Biochemist: The starting design is a nanobody against the Mn-dependent transcriptional regulator of Clostridioides difficile.

Target: MHSLFLEENYLEAIYIVSLRKKDVRNVDITKEMKIAKSSVAAAIQRLVERGYITYEEDKIVRFTQSGLKIAKKIYRKHVFLAKILKHIGVDEETAEKEACKIEHIISDDSFEKINNYFKKEIHTLNL

Starting nanobody: QVQLQESGGGLVQPGGSLRLSCAASGTIENYYEMGWYRQAPGKERELVASITSGGSTYYAESVEGRFTISRDNVKNTLYLQMNSLKPEDTAMYYCRDDFSESWGQGTQVTVSS

Modelled complex:
Amino acid sequence: MHSLFLEENYLEAIYIVSLRKKDVRNVDITKEMKIAKSSVAAAIQRLVERGYITYEEDKIVRFTQSGLKIAKKIYRKHVFLAKILKHIGVDEETAEKEACKIEHIISDDSFEKINNYFKKEIHTLNL
Amino acid sequence: QVQLQESGGGLVQPGGSLRLSCAASGTIENYYEMGWYRQAPGKERELVASITSGGSTYYAESVEGRFTISRDNVKNTLYLQMNSLKPEDTAMYYCRDDFSESWGQGTQVTVSS
């Protein structure tokens, strides 16, 4: 698996944990992703090296501005892609699984066009 | 549709304090992240602070230690406590809800002697 997609998965997981907890720690990421502690520790170090997060003496994982931008973008793609798939009749489990895959490969431009079309269709139908 | 209304802006001297409020109304399904942005004349709109539904916060370096973001999930209200204000903080301040991608109309903060 290419490291870019793996890094995005970690950033998204950190963000998802932050929706539930004030302070994000390695153990939270381990639980969220259901992976080994050593893998999380290695990933955290790499994300720090890339400038996406900070990890200091208090052991709290914090986003940098660039890391936060990426995490929010991926999470937003996930939420809206899953919503679009469910709206057109895909079952919830499949919609979530496929959204998880698509969110990493779809370009920003393609995503925005699909999302805008979907918003128009929903607004029109809800009249 | 989420509708956002900011208040609390005004004119203040350097070193002063202001507290901004953002009341959210309308249909609210998920306020997973809300934030305060600002735009000074001739500059791009920038993220000042944000807070997730879990209480995790982000602060721009220029405001760290001086500003405190908070939210009241019962009242659906976002706050920004701004202390030790500087002329550089002069801007239109906007509330945003990430899920709905909604913006408020803004409230002006002016810091001058």

How does it sit?

Structural biologist: Every structure and outcome here is computed, with nothing measured at the bench. Numbering runs sequentially along each chain, without an antibody scheme.

In the binder's CDR1 loop, Y32 rests against target Y15, L19 and Y75, while E33 hydrogen-bonds to target Y15 and pairs with K72. In CDR2, T52, S53 and G54 hydrogen-bond to the target backbone across S18, L19 and K22, and binder Y58 lies against target Q65 and L68. In CDR3, D98 forms a salt bridge with target K72, and E101 with target R76 and K119.

Biochemist: Call the best design so far the parent. In round one, is predicted binding better after G54L and S56T, or not?

Structural biologist: It's predicted to be far worse. Binder G54 made backbone hydrogen bonds with target L19 and K22, and S56 touched target S18 and K22. The variant cannot be placed reliably. Leucine may crowd this close approach, but the two mutations aren't separated.

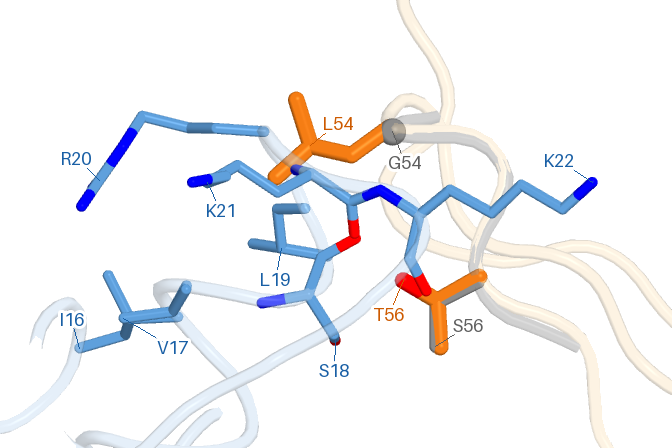
G54L and S56T overlaid on the parent's pose near target S18, L19 and K22, with old side chains gray, new ones orange and target residues blue. Each close-up shows one of several predicted models, with close polar atoms joined by dashes; the text follows the consensus of the predictions, so the two can differ.

Biochemist: Predict the effect of G54Q with Y58L on complex formation.

Structural biologist: It is predicted to be strongly disfavoured. No dependable pose emerges to show what becomes of the glycine's backbone bonds or the tyrosine's contacts with target Q65 and L68. Both rounds replace binder G54, which casts suspicion there.

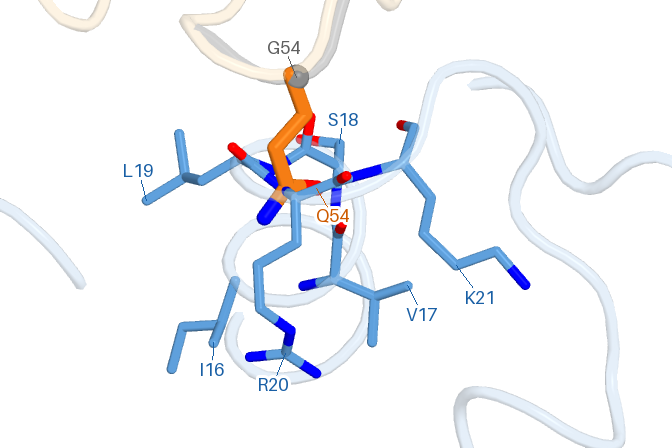
G54Q overlaid on the parent's pose beside target S18, L19 and R20.

Biochemist: Is the interaction likely to be reinforced by Y32M and E101F?

Structural biologist: No, the prediction is that it's undermined. Methionine keeps none of the tyrosine's steady contacts with target Y15, L19 and Y75. Phenylalanine leans on target R76 but, being uncharged, loses the salt bridges to R76 and K119. Either loss could matter.

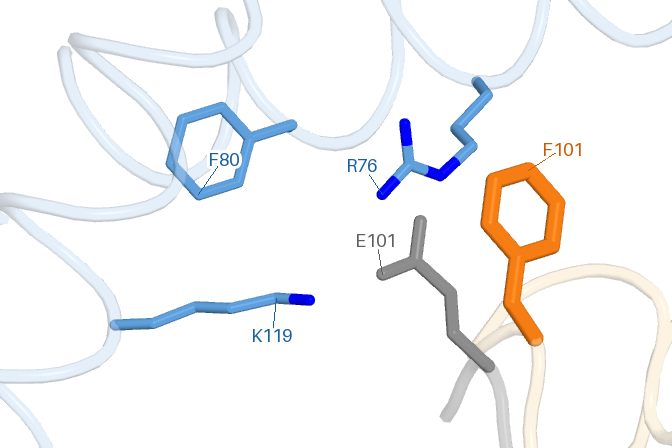
E101F with target R76, F80 and K119.

Biochemist: Is the S56T, F99L variant predicted to improve on the parent?

Structural biologist: No, it's roughly equal, so the starting design stays. Where serine simply touched the target, binder T56 hydrogen-bonds to the backbone of target S18, K21 and K22. Binder F99 only grazed target V79 and F80, whereas leucine settles against Y75 and V79. These added contacts bring no clear predicted gain.

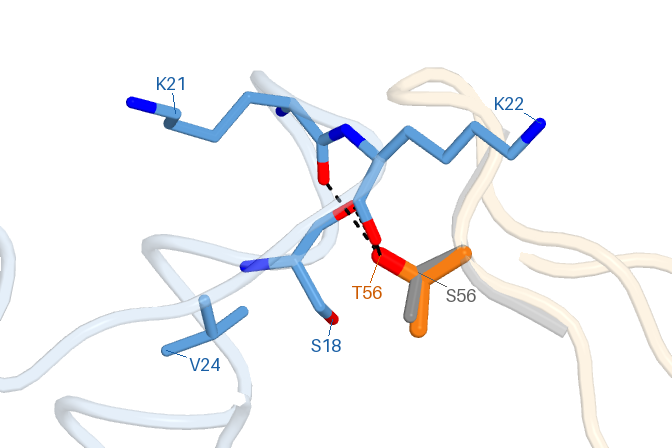
S56T with target S18, K21 and K22.

Biochemist: What happens to binding when the binder carries S56N?

Structural biologist: Predicted binding improves, and this becomes the parent. Asparagine keeps serine's contacts with target S18 and K22 and adds a hydrogen bond to the K22 backbone. Its longer polar side chain plausibly bridges that gap better.

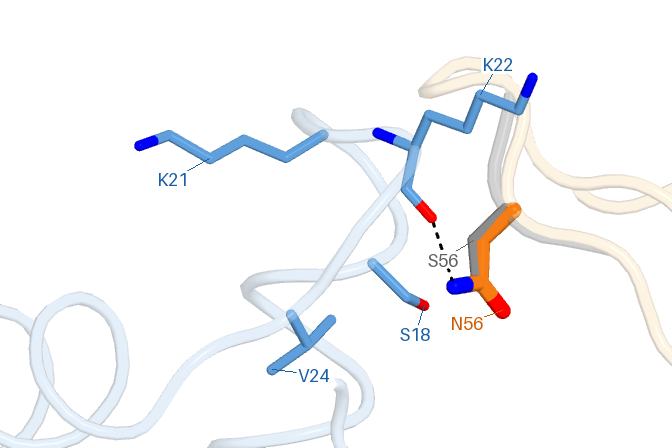
S56N with target S18, K22 and V24.

Biochemist: Is binding better after T52Y and N56Y, or not?

Structural biologist: It's computed to be far worse. Binder T52 and N56 hydrogen-bonded to the backbone of target S18 and K22, respectively, and with tyrosines there is no trustworthy pose. Two large rings may not fit where the chains run so close.

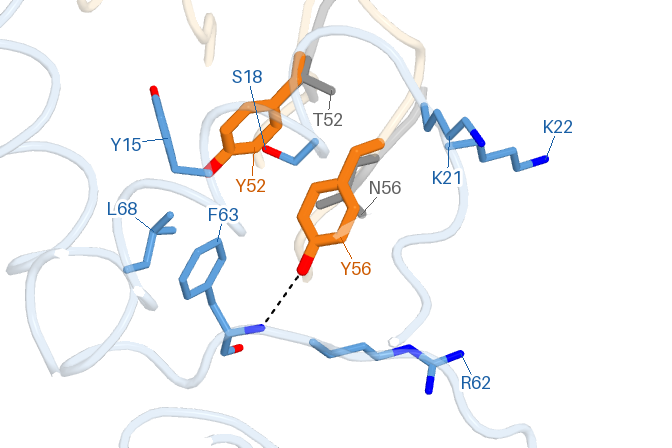
T52Y and N56Y with target Y15, S18 and K22.

Biochemist: Predict how D98E and F99L affect complex formation.

Structural biologist: It is predicted to be favoured, and both are carried forward. Binder E98 keeps aspartate's salt bridge to target K72. In the parent, F99 lay against target L19 and Y75; leucine instead meets R76, V79 and F80, and its backbone hydrogen-bonds to R76. Target K72 also gains a hydrogen bond from binder framework residue Y37, loses its bridge to binder E33 and sits near the like charge of binder R96. Leucine seems suited to this largely nonpolar patch, but it brought no gain alongside S56T, so it can't take sole credit.

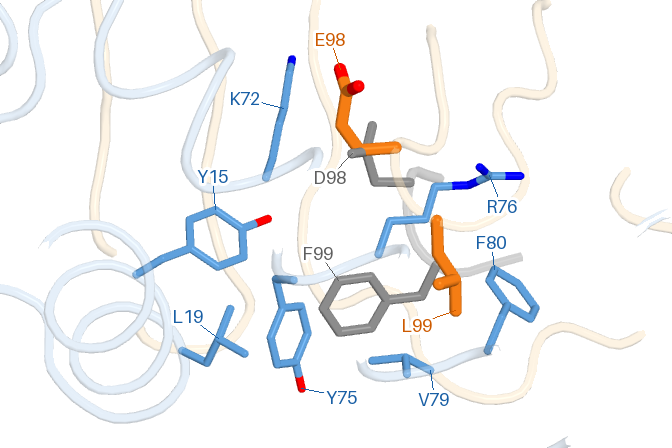
D98E and F99L with target K72, R76, V79 and F80.

Biochemist: Is L99V likely to reinforce the interaction?

Structural biologist: No, it's expected to undermine it severely. Valine only brushes target Y75 and R76, losing leucine's packing against R76, V79 and F80 and the backbone hydrogen bond. Both residues are hydrophobic, so reach and shape appear to matter.

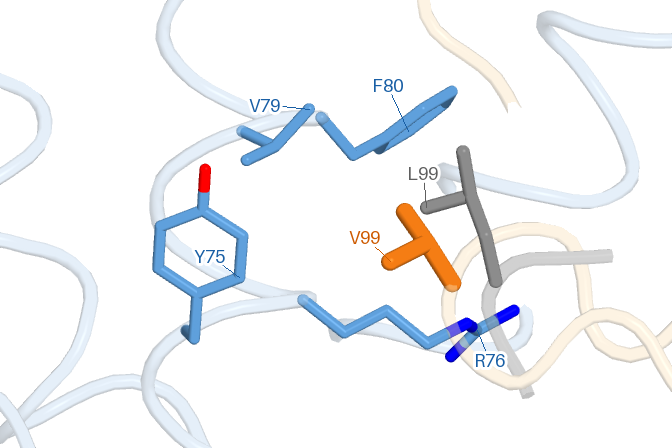
L99V with target Y75, R76, V79 and F80.

Biochemist: Is T52N with Y58I predicted to be an improvement?

Structural biologist: No, a large step backward. Binder N52 keeps threonine's bond to the target S18 backbone and adds one to its side chain, but no longer nestles against it. Isoleucine touches target T64, Q65 and L68, as tyrosine did. Elsewhere, binder G54 loses its bond to target K22, and binder Y37 its bond to target K72, perhaps reflecting a shifted fit.

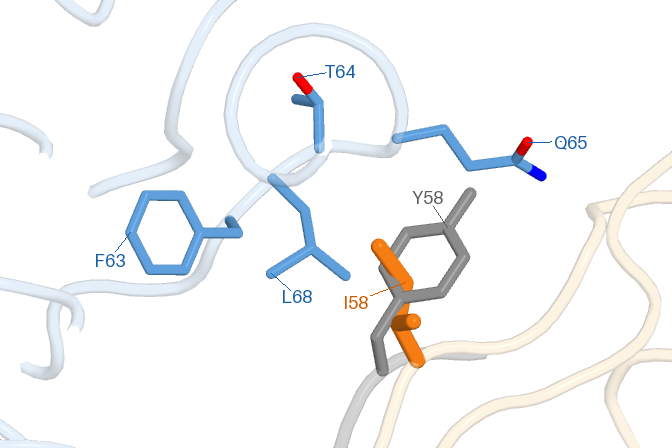
Y58I with target T64, Q65 and L68.

Biochemist: What happens to binding with T52S and E98D?

Structural biologist: It's predicted to deteriorate. Serine keeps the hydrogen bond to target S18 but, lacking threonine's methyl group, loses the packing there. Aspartate still pairs with target K72, though binder Y37 loses its bond to that lysine and binder Y32 leaves target L19 and Y75. Either shortening could be responsible.

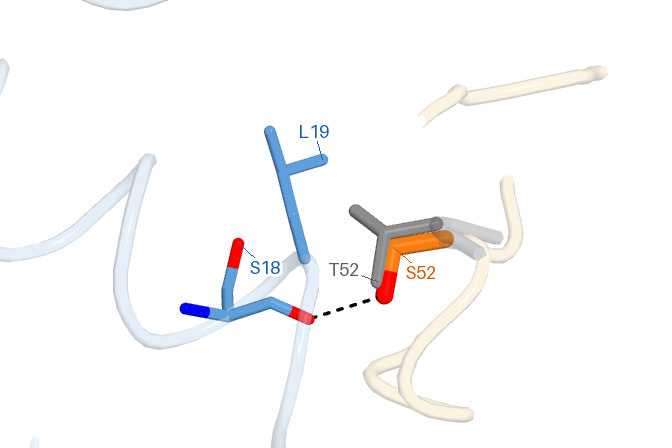
T52S with target S18 and L19.

Biochemist: Is binding better after Y58L alone, or not?

Structural biologist: Not better; it's predicted to be about unchanged, and the parent stays. Leucine covers target T64, Q65 and L68 like tyrosine, and adds F63. An aromatic ring seems dispensable here, which points toward G54Q as the trouble in round two.

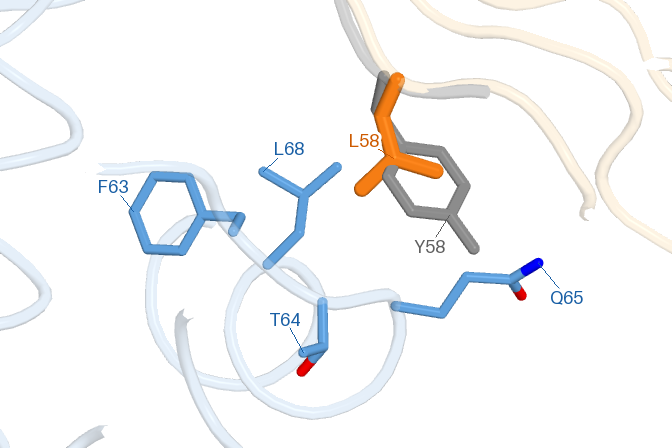
Y58L with target F63, T64, Q65 and L68.

Biochemist: Predict the outcome of G55L and E101D.

Structural biologist: They're predicted to leave complex formation essentially unaffected, and neither is kept. Binder position 55 hardly meets the target as glycine or leucine. The shorter D101 gives up the salt bridge to target R76, but also escapes the like charge of target E112, so those effects may cancel.

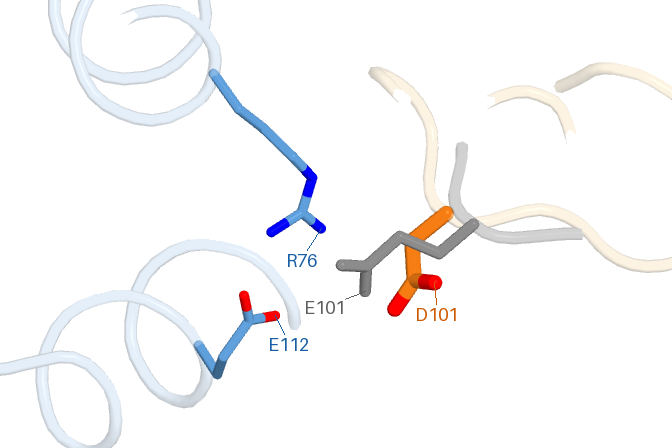
E101D with target R76 and E112.

Biochemist: Is the interaction likely to be reinforced by S50E?

Structural biologist: No, the modelled interaction weakens. Serine scarcely reached target L68, and glutamate gains a salt bridge to target K72. However, binder Y32 loses target L19, binder Y58 loses target Q65, and binder N56 switches backbone partners. Accommodating the larger, charged group may cost more than the bridge returns.

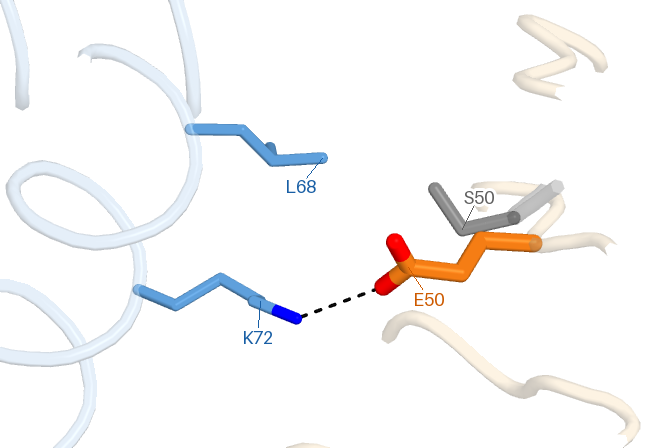
S50E with target L68 and K72.

Biochemist: Is G54Q by itself predicted to improve on the parent?

Structural biologist: No, it's a major step backward. Glycine's backbone bonded to target L19 and K22, while the glutamine variant has no reliable placement. This isolates the position: probably a side chain has no room, or the turn needs backbone angles that glycine adopts most easily.

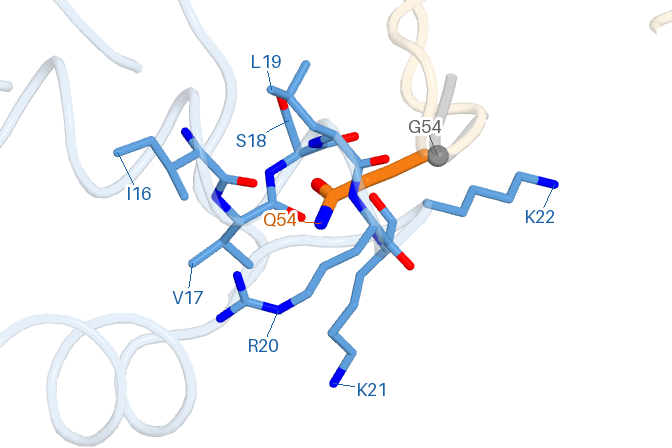
G54Q overlaid on the parent's pose near target S18, L19 and K22.

Biochemist: What happens when the binder carries Y32F and E33L?

Structural biologist: Predicted binding deteriorates sharply, leaving no credible pose. Binder Y32 lay against target L19 and Y75, and E33 hydrogen-bonded to target Y15. Leucine's side chain can't make that bond, a possible cause, although the tyrosine's hydroxyl disappears too.

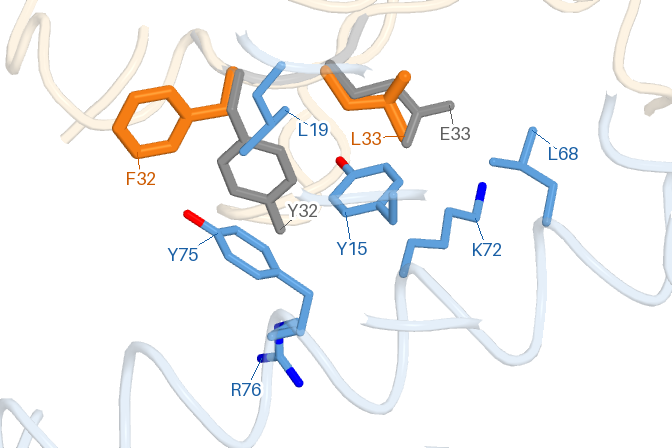
Y32F and E33L with target Y15, L19, K72 and Y75.

Biochemist: Is binding better after Y32P and S100T, or not?

Structural biologist: Better, by prediction, and both join the parent. Proline retains tyrosine's contacts with target L19 and Y75. Binder S100 had no steady contact, whereas threonine just grazes target R76 and F80, and neighbouring binder L99 adds target Y75. Proline might stiffen CDR1, or threonine might help seat CDR3; the contacts don't decide between them.

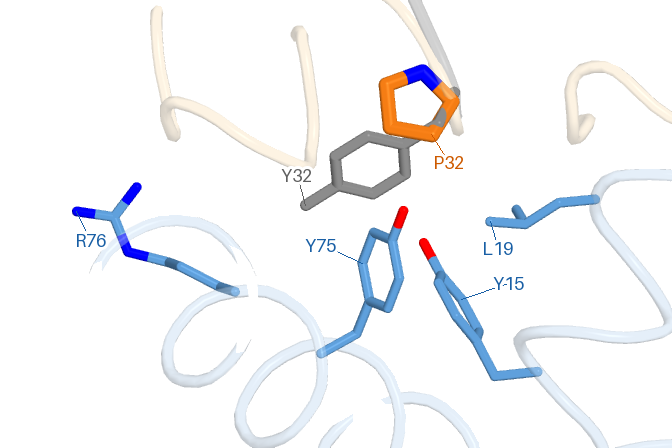
Y32P with target Y15, L19 and Y75.

Biochemist: Predict the effect of Y58Q on complex formation.

Structural biologist: It is predicted to be disfavoured. Glutamine gains a hydrogen bond to the backbone of target F63 but loses tyrosine's packing against T64, Q65 and L68. Binder Y37 also loses its bond to target K72. Since leucine is tolerated, nonpolar coverage seems more valuable here than one polar link.

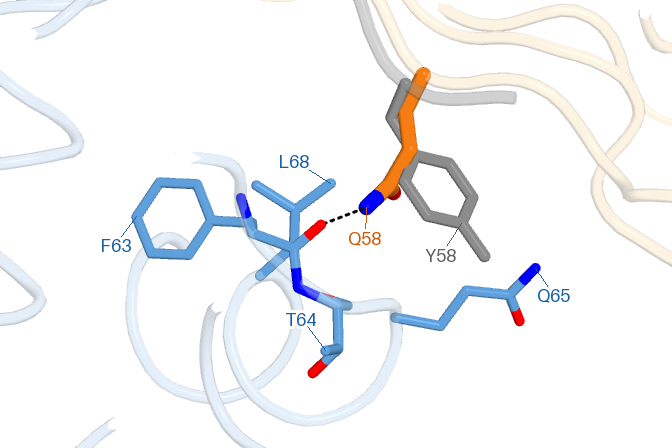
Y58Q with target F63, T64, Q65 and L68.

Biochemist: Are E29A and N56A likely to reinforce the interaction?

Structural biologist: No, it's expected to stay much as it is, so the parent stands. Binder position 29 has no steady contact either way. Binder A56 still touches target S18 and K22 but lacks asparagine's hydrogen bond. That cautions against attributing the earlier S56N gain to the bond alone.

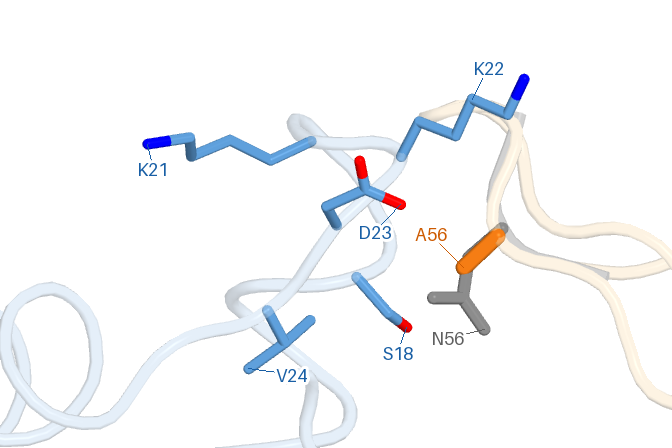
N56A with target S18, K21 and K22.

Biochemist: Which design comes out best overall?

Structural biologist: The one carrying Y32P, S56N, D98E, F99L and S100T. It is predicted to bind far better than the start, with a confidently modelled interface.

Final nanobody: QVQLQESGGGLVQPGGSLRLSCAASGTIENYPEMGWYRQAPGKERELVASITSGGNTYYAESVEGRFTISRDNVKNTLYLQMNSLKPEDTAMYYCRDELTESWGQGTQVTVSS

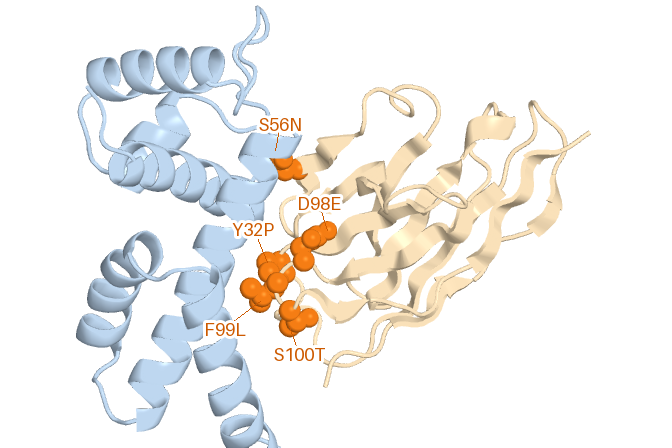
The whole final complex, with the target pale blue, the binder pale orange and side chains that differ from the start as orange spheres.

Biochemist: So what does this target want from a binder?

Structural biologist: The predictions favour a compact CDR2 hydrogen-bonded to the target backbone from S18 to K22: glycine at binder 54, threonine at 52, serine at 53 and a modest side chain such as asparagine at 56. They favour nonpolar coverage around it, with tyrosine or leucine at binder 58 against target T64, Q65 and L68, proline at binder 32 against target L19 and Y75, and leucine at binder 99 reaching target V79 and F80.

The best design also pairs binder E33 with target Y15, and binder E98 and Y37 with target K72, though these contributions aren't isolated. The bridge from binder E101 to target R76 looks more negotiable.

On the binder, the predictions argue against replacing G54, shortening L99 to valine, or placing glutamine at 58 or glutamate at 50. Replacing T52 looks risky too, though it only ever changes alongside another residue. An extra hydrogen bond or salt bridge appears to be a poor trade when it costs existing packing.